# Side-chain substitutions in a nanobody against an EthD domain protein

The starting design is a 116-residue nanobody (VHH) modelled against an EthD domain-containing protein from Actinomycetota.

Target sequence: MVRAIVLYEQEPDAARYEQHVELCRKVPGGTFRHGKIFGAPMGEPPYRHYAEWEWPDMDAFKAAARSEEFMATGKDAMEMGGKLSVMFADVA

Starting design: QLQLVESGGGLVQAGGSMRLSCAASGTIFVYARGWHRQAPGKQRELVAKIDDDGTSYDDSVKGRFTISRDNTKNTVYLQMNSLKVEDTAVYYCAAFSGERYIGLYWGQGTQVTVSS

Structure prediction before any mutation:
Amino acid sequence: MVRAIVLYEQEPDAARYEQHVELCRKVPGGTFRHGKIFGAPMGEPPYRHYAEWEWPDMDAFKAAARSEEFMATGKDAMEMGGKLSVMFADVA
Amino acid sequence: QLQLVESGGGLVQAGGSMRLSCAASGTIFVYARGWHRQAPGKQRELVAKIDDDGTSYDDSVKGRFTISRDNTKNTVYLQMNSLKVEDTAVYYCAAFSGERYIGLYWGQGTQVTVSS
């Protein structure tokens, strides 16, 4: 199982972010989930918002990563602004 | 790993000009390149973006700043003219890449200070 993990250092503007979410849900072959990071055990959490895609395998991920829909999400993330981090994980 | 290196920042008087450069390492295919800035106490914001659909600019810099690219050098530029004190910030280049270097990448930032 493959995950793309997205962490936002700042809460995105709510109205603008809804537009971004619409694009993220169009990415093929996987499940998109997102939510607010509400805390950490010590101090302030370093990230304020979480998003992910989950694909059943590496082939599904690679197909999605080449799609117009995935490209649109990256272009929109750059337009939206703010500092975000993207990571990919192979989940046992 | 895709690496982005900014250069060209520094101190400039109001009304002056400055050109920022951002070189990308390796053989890359990128869908979009851009410049963002972060002033003290503010959120990082888009300044300019260039992709296969063209260019876009924040309204505060339109007509004064120009983004361009030289694909033979894997380099993107921000020409900043008619600089204002309000343009003082750390400027970050960004790239959205696919295939071998999938993801959104940031440079380390370069300080631009505009004095009156």
């Amino acid at each position: 199982m493959v995950r793309a993990i997205v962490l936002y250092e700042q809460e995105p503007d709510a109205a603008r972010y809804e537009q971004h979410v619409e694009l993220c849900r169009k990415v093929p072959g996987g499940t998109f989930r997102h939510g607010k990071i509400f805390g950490a055990p010590m101090g302030e959490p370093p990230y304020r918002h979480y998003a992910e895609w989950e694909w059943p395998d590496m082939d599904a991920f690679k197909a999605a990563a080449r799609s117009e829909e995935f490209m649109a999400t990256g272009k929109d993330a750059m337009e939206m602004g703010g500092k975000l981090s993207v990571m990919f994980a192979d989940v046992a | 790993q895709l690496q982005l290196v900014e250069s060209g920042g520094g101190l400039v008087q109001a009304g002056g000009s400055m050109r920022l450069s951002c070189a990308a390492s390796g053989t890359i295919f990128v869908y979009a390149r851009g410049w963002h800035r972060q002033a003290p106490g503010k959120q990082r914001e888009l300044v300019a973006k260039i992709d296969d659909d063209g260019t876009s600019y924040d309204d505060s810099v339109k007509g004064r700043f120009t983004i361009s690219r030289d694909n033979t050098k894997n380099t993107v530029y921000l020409q900043m003219n008619s600089l204002k004190v309000e343009d003082t910030a750390v400027y970050y280049c960004a790239a959205f890449s696919g295939e071998r270097y999938i993801g959104l990448y940031w440079g380390q930032g370069t300080q631009v200070t505009v004095s009156s």

Residues are numbered sequentially along each chain, without an antibody numbering scheme. All structures and outcomes here are computed predictions about the binding interface, not measurements.

The nanobody sits against a helical stretch of the target. In CDR3, Phe96 rests on target Phe70, Met71 and Gly74, Ile102 meets target Phe61, Ala65, Phe70 and Phe88, and Leu104 lies against target Leu84. In CDR1, Tyr31 and Ala32 touch target Met71 and Met78, respectively. CDR2 supplies salt bridges from Lys49 to target Glu79 and from Asp52 to target Lys75. Framework residues His36, Arg44 and Trp106 hydrogen-bond to the target's backbone.

Each variant is compared with the template, the best design so far.

## 1. Y31L, K49H and F96T

Together, Y31L, K49H and F96T are predicted to impair binding. The variant cannot be placed reliably, so only the old contacts offer clues. Aromatic rings beside target Met71 give way to smaller side chains, and histidine, usually neutral, is probably a poor substitute for lysine opposite target Glu79. The starting design remains the template.

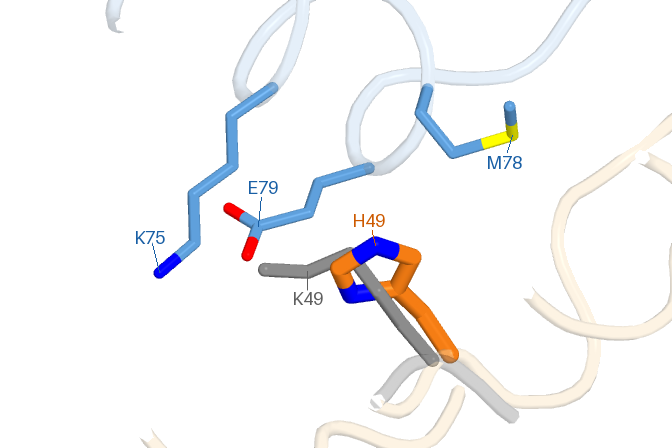
K49H is shown with the old side chain in gray, the new one in orange, and target Lys75, Met78 and Glu79 in blue. Dashes in these pictures mark polar contacts in a single prediction; the text follows the consensus of the predictions, so the two can differ.

## 2. D52W and F96H

With D52W and F96H, predicted affinity falls. No dependable arrangement emerges for the complex. Tryptophan cannot reproduce the salt bridge to target Lys75, and histidine offers a more polar ring to target Phe70 and Met71. Either change could be responsible, and neither is kept.

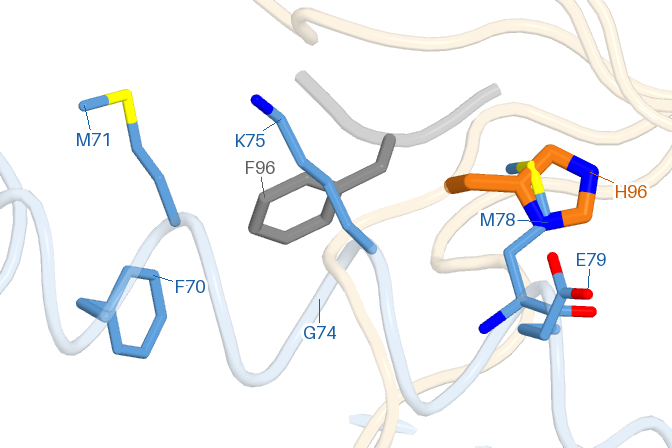
F96H is overlaid on the template's pose, near target Phe70, Met71 and Gly74.

## 3. Y31M and A32P

The CDR1 substitutions Y31M and A32P are predicted to improve binding greatly. Met31 has no consistent partner, whereas tyrosine touched target Met71. Pro32 keeps alanine's contact with target Met78 and also reaches target Lys75, which gains a salt bridge from binder Asp53. Proline restricts the backbone and may hold the loop in a suitable shape, although its effect cannot be separated from that of Met31. Both enter the template.

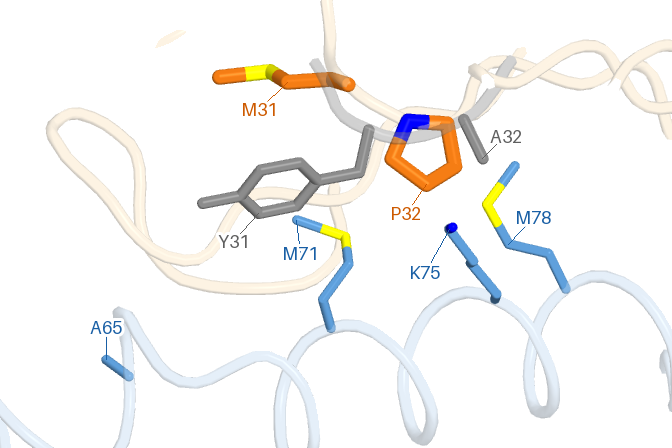
A32P and Y31M appear with target Ala65, Met71, Lys75 and Met78.

## 4. D51M and D53P

A variant carrying D51M and D53P is far less likely to bind, by the model. Its position on the target is uncertain. In the template, both CDR2 aspartates meet target Lys75, Asp53 through a salt bridge. Removing their negative charges probably weakens that attraction, and proline may also distort the loop. The template stands.

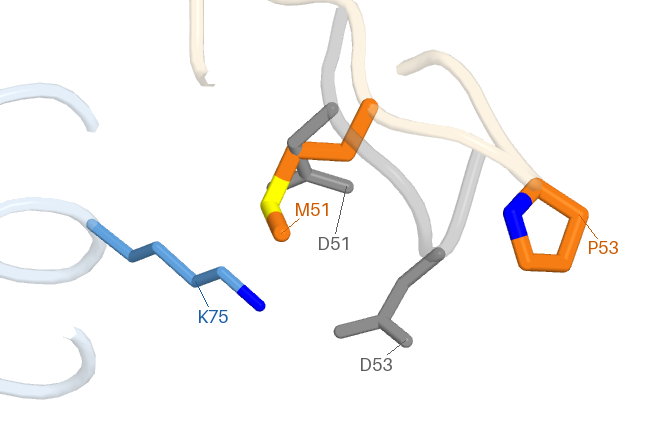
D51M and D53P are superimposed on the template's pose beside target Lys75.

## 5. R33F and L104F

Predicted affinity rises sharply with R33F and L104F. Binder position 33, in CDR1, only grazes target Met78 before and after. In CDR3, Phe104 extends leucine's contact with target Leu84 to target Ala77 and Met78. Elsewhere, binder Leu46 gains contact with target Met78 as binder Pro32 loses it, and binder Ser56 loses its hydrogen bond to target Glu79. The broader ring plausibly covers this hydrophobic patch better, though R33F may contribute. Both are carried forward.

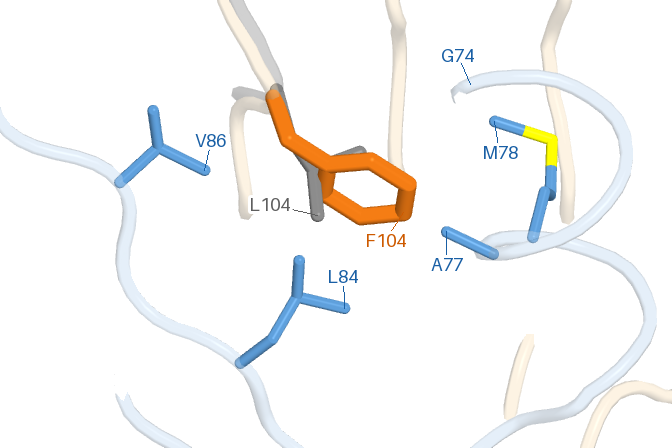
L104F is drawn among target Gly74, Ala77, Met78, Leu84 and Val86.

## 6. D52I and E99Y

Combining D52I with E99Y is predicted to destabilize the complex. Binder Ile52 merely brushes target Lys75, where aspartate formed a salt bridge. In CDR3, Tyr99 reaches target Arg66, whereas glutamate had no regular partner, and Phe104 adds target Val86. The extra packing apparently fails to repay the lost charge pairing, and the template is unchanged.

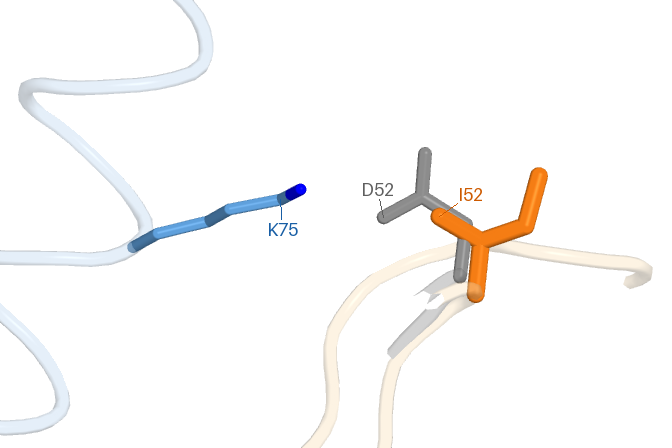
D52I is shown next to target Lys75.

## 7. P32L, D53E and G103D

Predicted binding is greatly reduced by P32L, D53E and G103D. The model settles on no clear placement. Leucine removes the rigid ring that lay against target Met71 and Lys75, and glutamate lengthens a side chain already paired with that lysine. Binder Asp103 may also force a charge toward target Phe88, which glycine only skimmed. None is retained.

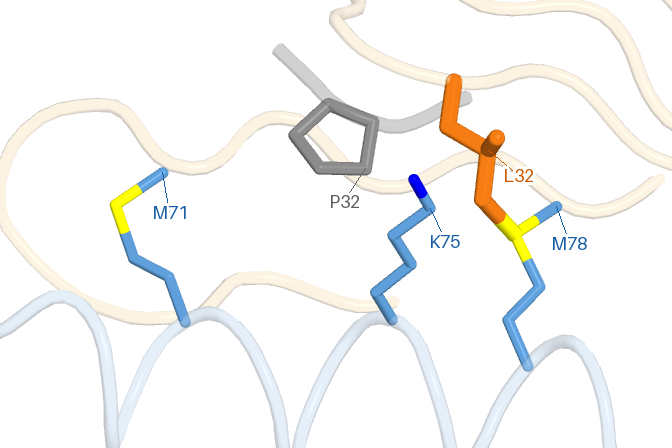
P32L appears beside target Met71, Lys75 and Met78.

## 8. F29D, S56K and S97D

With F29D, S56K and S97D, the nanobody is more likely to bind, by the model. In CDR2, Lys56 lies against target Glu79 and forms a salt bridge that serine could not. Binder position 29 still has no stable contact, position 97 stays at the fringe of target Phe70, and binder Ile102 loses contact with that ring. The new charge pair is the likeliest explanation, although it is not tested alone. All three substitutions join the template.

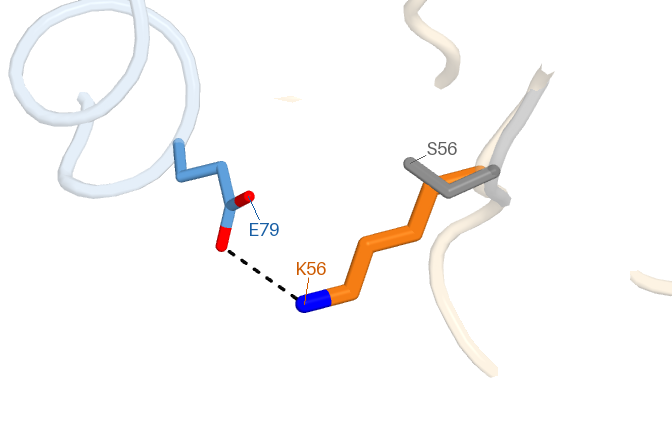
S56K is drawn with target Glu79.

## 9. I102W and F104L

The CDR3 pair I102W and F104L is predicted to impair binding. The nanobody shifts, and Trp102 trades isoleucine's partners, target Phe61, Ala65 and Phe88, for a wider set including target Trp53, Phe70 and Val86, with a hydrogen bond to target Thr73. Binder Leu104 gives up target Ala77, and binder Arg44 loses its backbone hydrogen bond to target Gly82. Binder Asp51 gains a salt bridge to target Lys75 but approaches the like-charged target Glu79. A large residue can thus gain contacts while apparently unsettling the rest of the interface. The template stays.

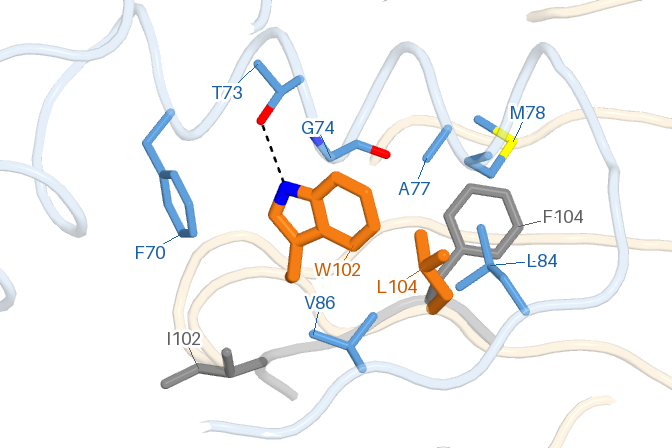
I102W and F104L appear near target Phe70, Thr73, Ala77 and Leu84, with the template overlaid on the new pose.

## 10. A95W and G98Q

Predicted affinity falls steeply with A95W and G98Q, both in CDR3. Trp95, like alanine, makes only marginal contact with target Met78. Where glycine touched lightly, binder Gln98 presses against target Ala65, Arg66 and Met71 and hydrogen-bonds to the backbone of target Ala65 and Ser67. These gains do not explain the result, though the added bulk may strain the loop. Neither substitution is kept.

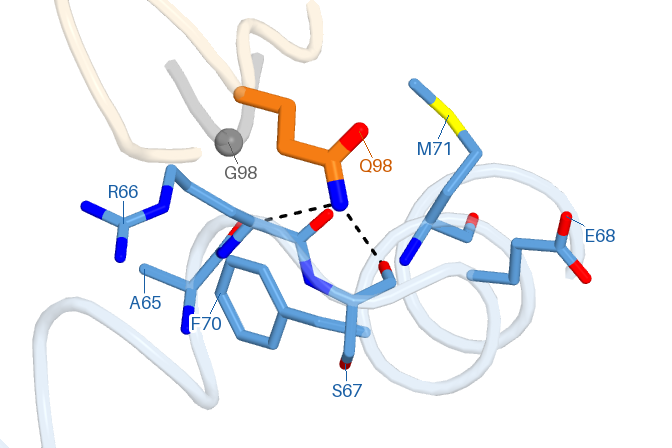
G98Q is shown alongside target Ala65, Arg66, Ser67 and Met71.

## 11. K49H and G98D

Introducing K49H and G98D is predicted to destabilize the complex severely. Binder His49 touches target Met78 and Glu79 but lacks lysine's salt bridge. Binder Asp98 sets a carboxylate against target Phe70 and Met71, nonpolar residues that glycine only brushed. Losing a charge pair and shielding a charge from water could both be costly. The template is retained.

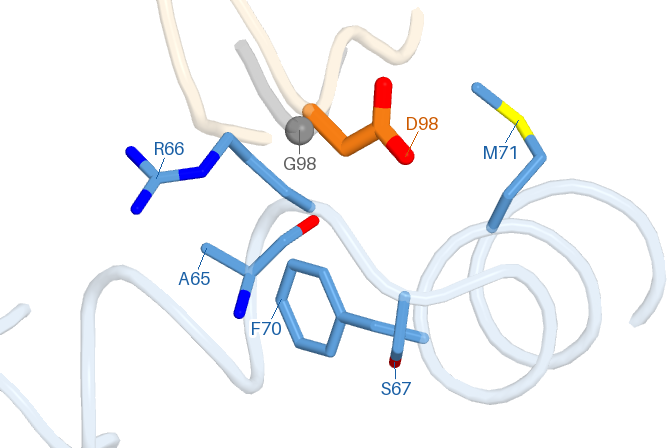
G98D appears with target Ala65, Arg66, Phe70 and Met71.

## 12. K56E and F96R

By the model, K56E and F96R make binding far less likely. No trustworthy geometry results, but the template suggests two causes. Binder Glu56 would face the like charge of target Glu79, and binder Arg96 would bring a charged group to the nonpolar surface of target Phe70, Met71 and Gly74. The variant is set aside.

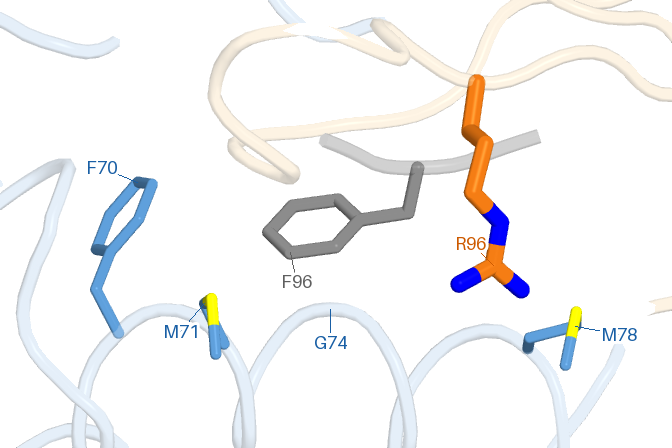
F96R is drawn near target Phe70, Met71, Gly74 and Met78.

## 13. A95T and F96Y

With A95T and F96Y, predicted binding is much reduced. Binder position 95 remains at the edge of target Met78. Binder Tyr96 keeps target Met71 and Gly74 but leaves Phe70 for Lys75 and Met78. Binder Pro32 loses its contacts, binder Asp51 parts from target Lys75, and binder Lys49 now lies near that positive charge. The added hydroxyl may displace the ring and its neighbours, though Thr95 could share the blame. Neither is adopted.

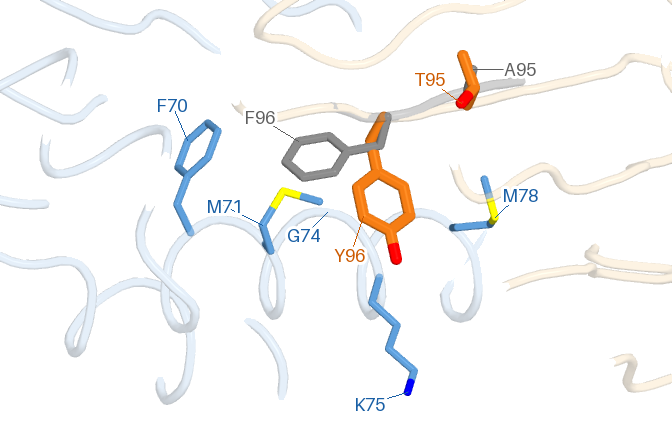
F96Y and A95T are shown with target Phe70, Met71, Gly74, Lys75 and Met78.

## 14. F33P, D53G and F96Y

The combination of F33P, D53G and F96Y is predicted to impair binding heavily. The model cannot position this variant with confidence. Glycine removes a salt bridge to target Lys75, and tyrosine again replaces the ring beside target Phe70. Binder Phe33 hardly meets the target, so proline there might act through the shape of CDR1. The template holds.

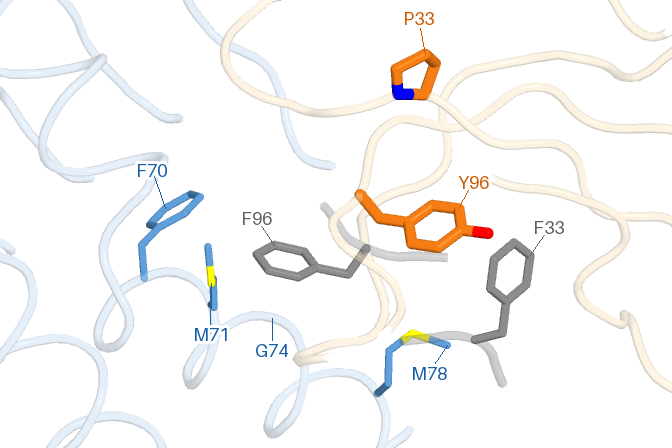
F96Y and F33P appear near target Phe70, Met71, Gly74 and Met78.

## 15. P32Y and G98E

After P32Y and G98E, predicted affinity falls a long way. The bound arrangement is unresolved. Tyrosine may be too large for proline's place against target Met71 and Lys75, while glutamate would bring bulk and charge near target Phe70. Both are discarded.

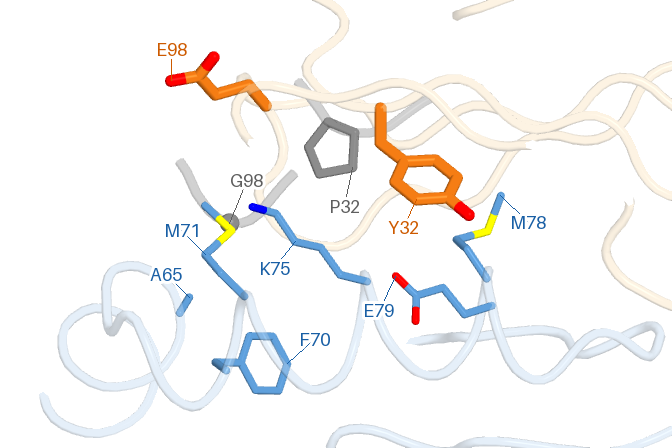
P32Y and G98E are drawn with target Ala65, Phe70, Met71 and Lys75.

## 16. F96G and I102W

Together, F96G and I102W are predicted to destabilize the complex strongly. The prediction yields no reliable placement. Glycine deletes the ring covering target Phe70, Met71 and Gly74, and tryptophan may not fit isoleucine's site by target Phe61, Ala65 and Phe88. The template is unchanged.

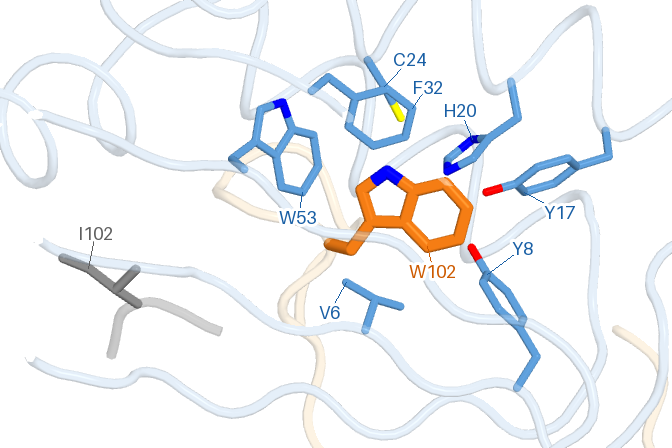
I102W is overlaid on the template's pose, with target residues including Val6, Tyr8, His20 and Trp53.

## The final design and what the target favors

Variant 8 is the best overall. It carries F29D, Y31M, A32P, R33F, S56K, S97D and L104F, has a confidently modelled interface, and is predicted to bind far better than the starting design.

Final sequence: QLQLVESGGGLVQAGGSMRLSCAASGTIDVMPFGWHRQAPGKQRELVAKIDDDGTKYDDSVKGRFTISRDNTKNTVYLQMNSLKVEDTAVYYCAAFDGERYIGFYWGQGTQVTVSS

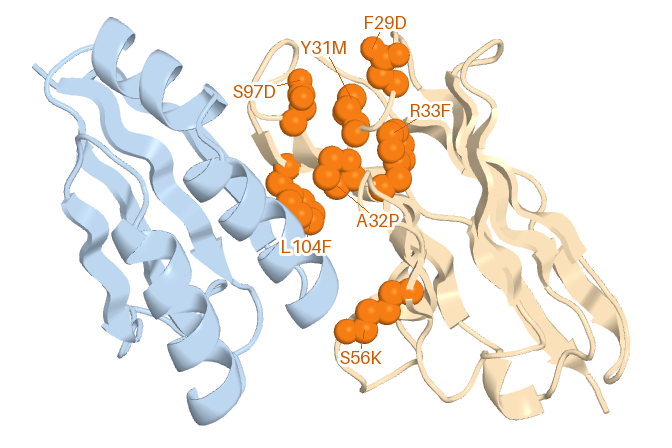
The final complex shows the target in pale blue, the binder in pale orange, and side chains that differ from the start as orange spheres.

The predictions favor a hydrophobic CDR3 with well-matched side chains: Phe96 against target Phe70, Met71 and Gly74, Ile102 against target Phe61, Ala65 and Phe88, and Phe104 across target Ala77, Met78 and Leu84. In CDR1, they favor compact Pro32 beside target Met71 and Lys75.

Beside this packing, they favor complementary charges in CDR2. Asp51, Asp52 and Asp53 gather around target Lys75, while binder Lys49 and Lys56 pair with target Glu79. Framework His36, Arg44 and Trp106 keep their hydrogen bonds to the target's backbone.

The predictions disfavor variants that remove or reverse those charges, replace binder Phe96 even with tyrosine, enlarge binder Pro32 or Gly98, or put tryptophan at binder position 102. Because the substitutions come in groups, each preference is an inference, but matching shape and charge appears to matter more here than simply adding contacts.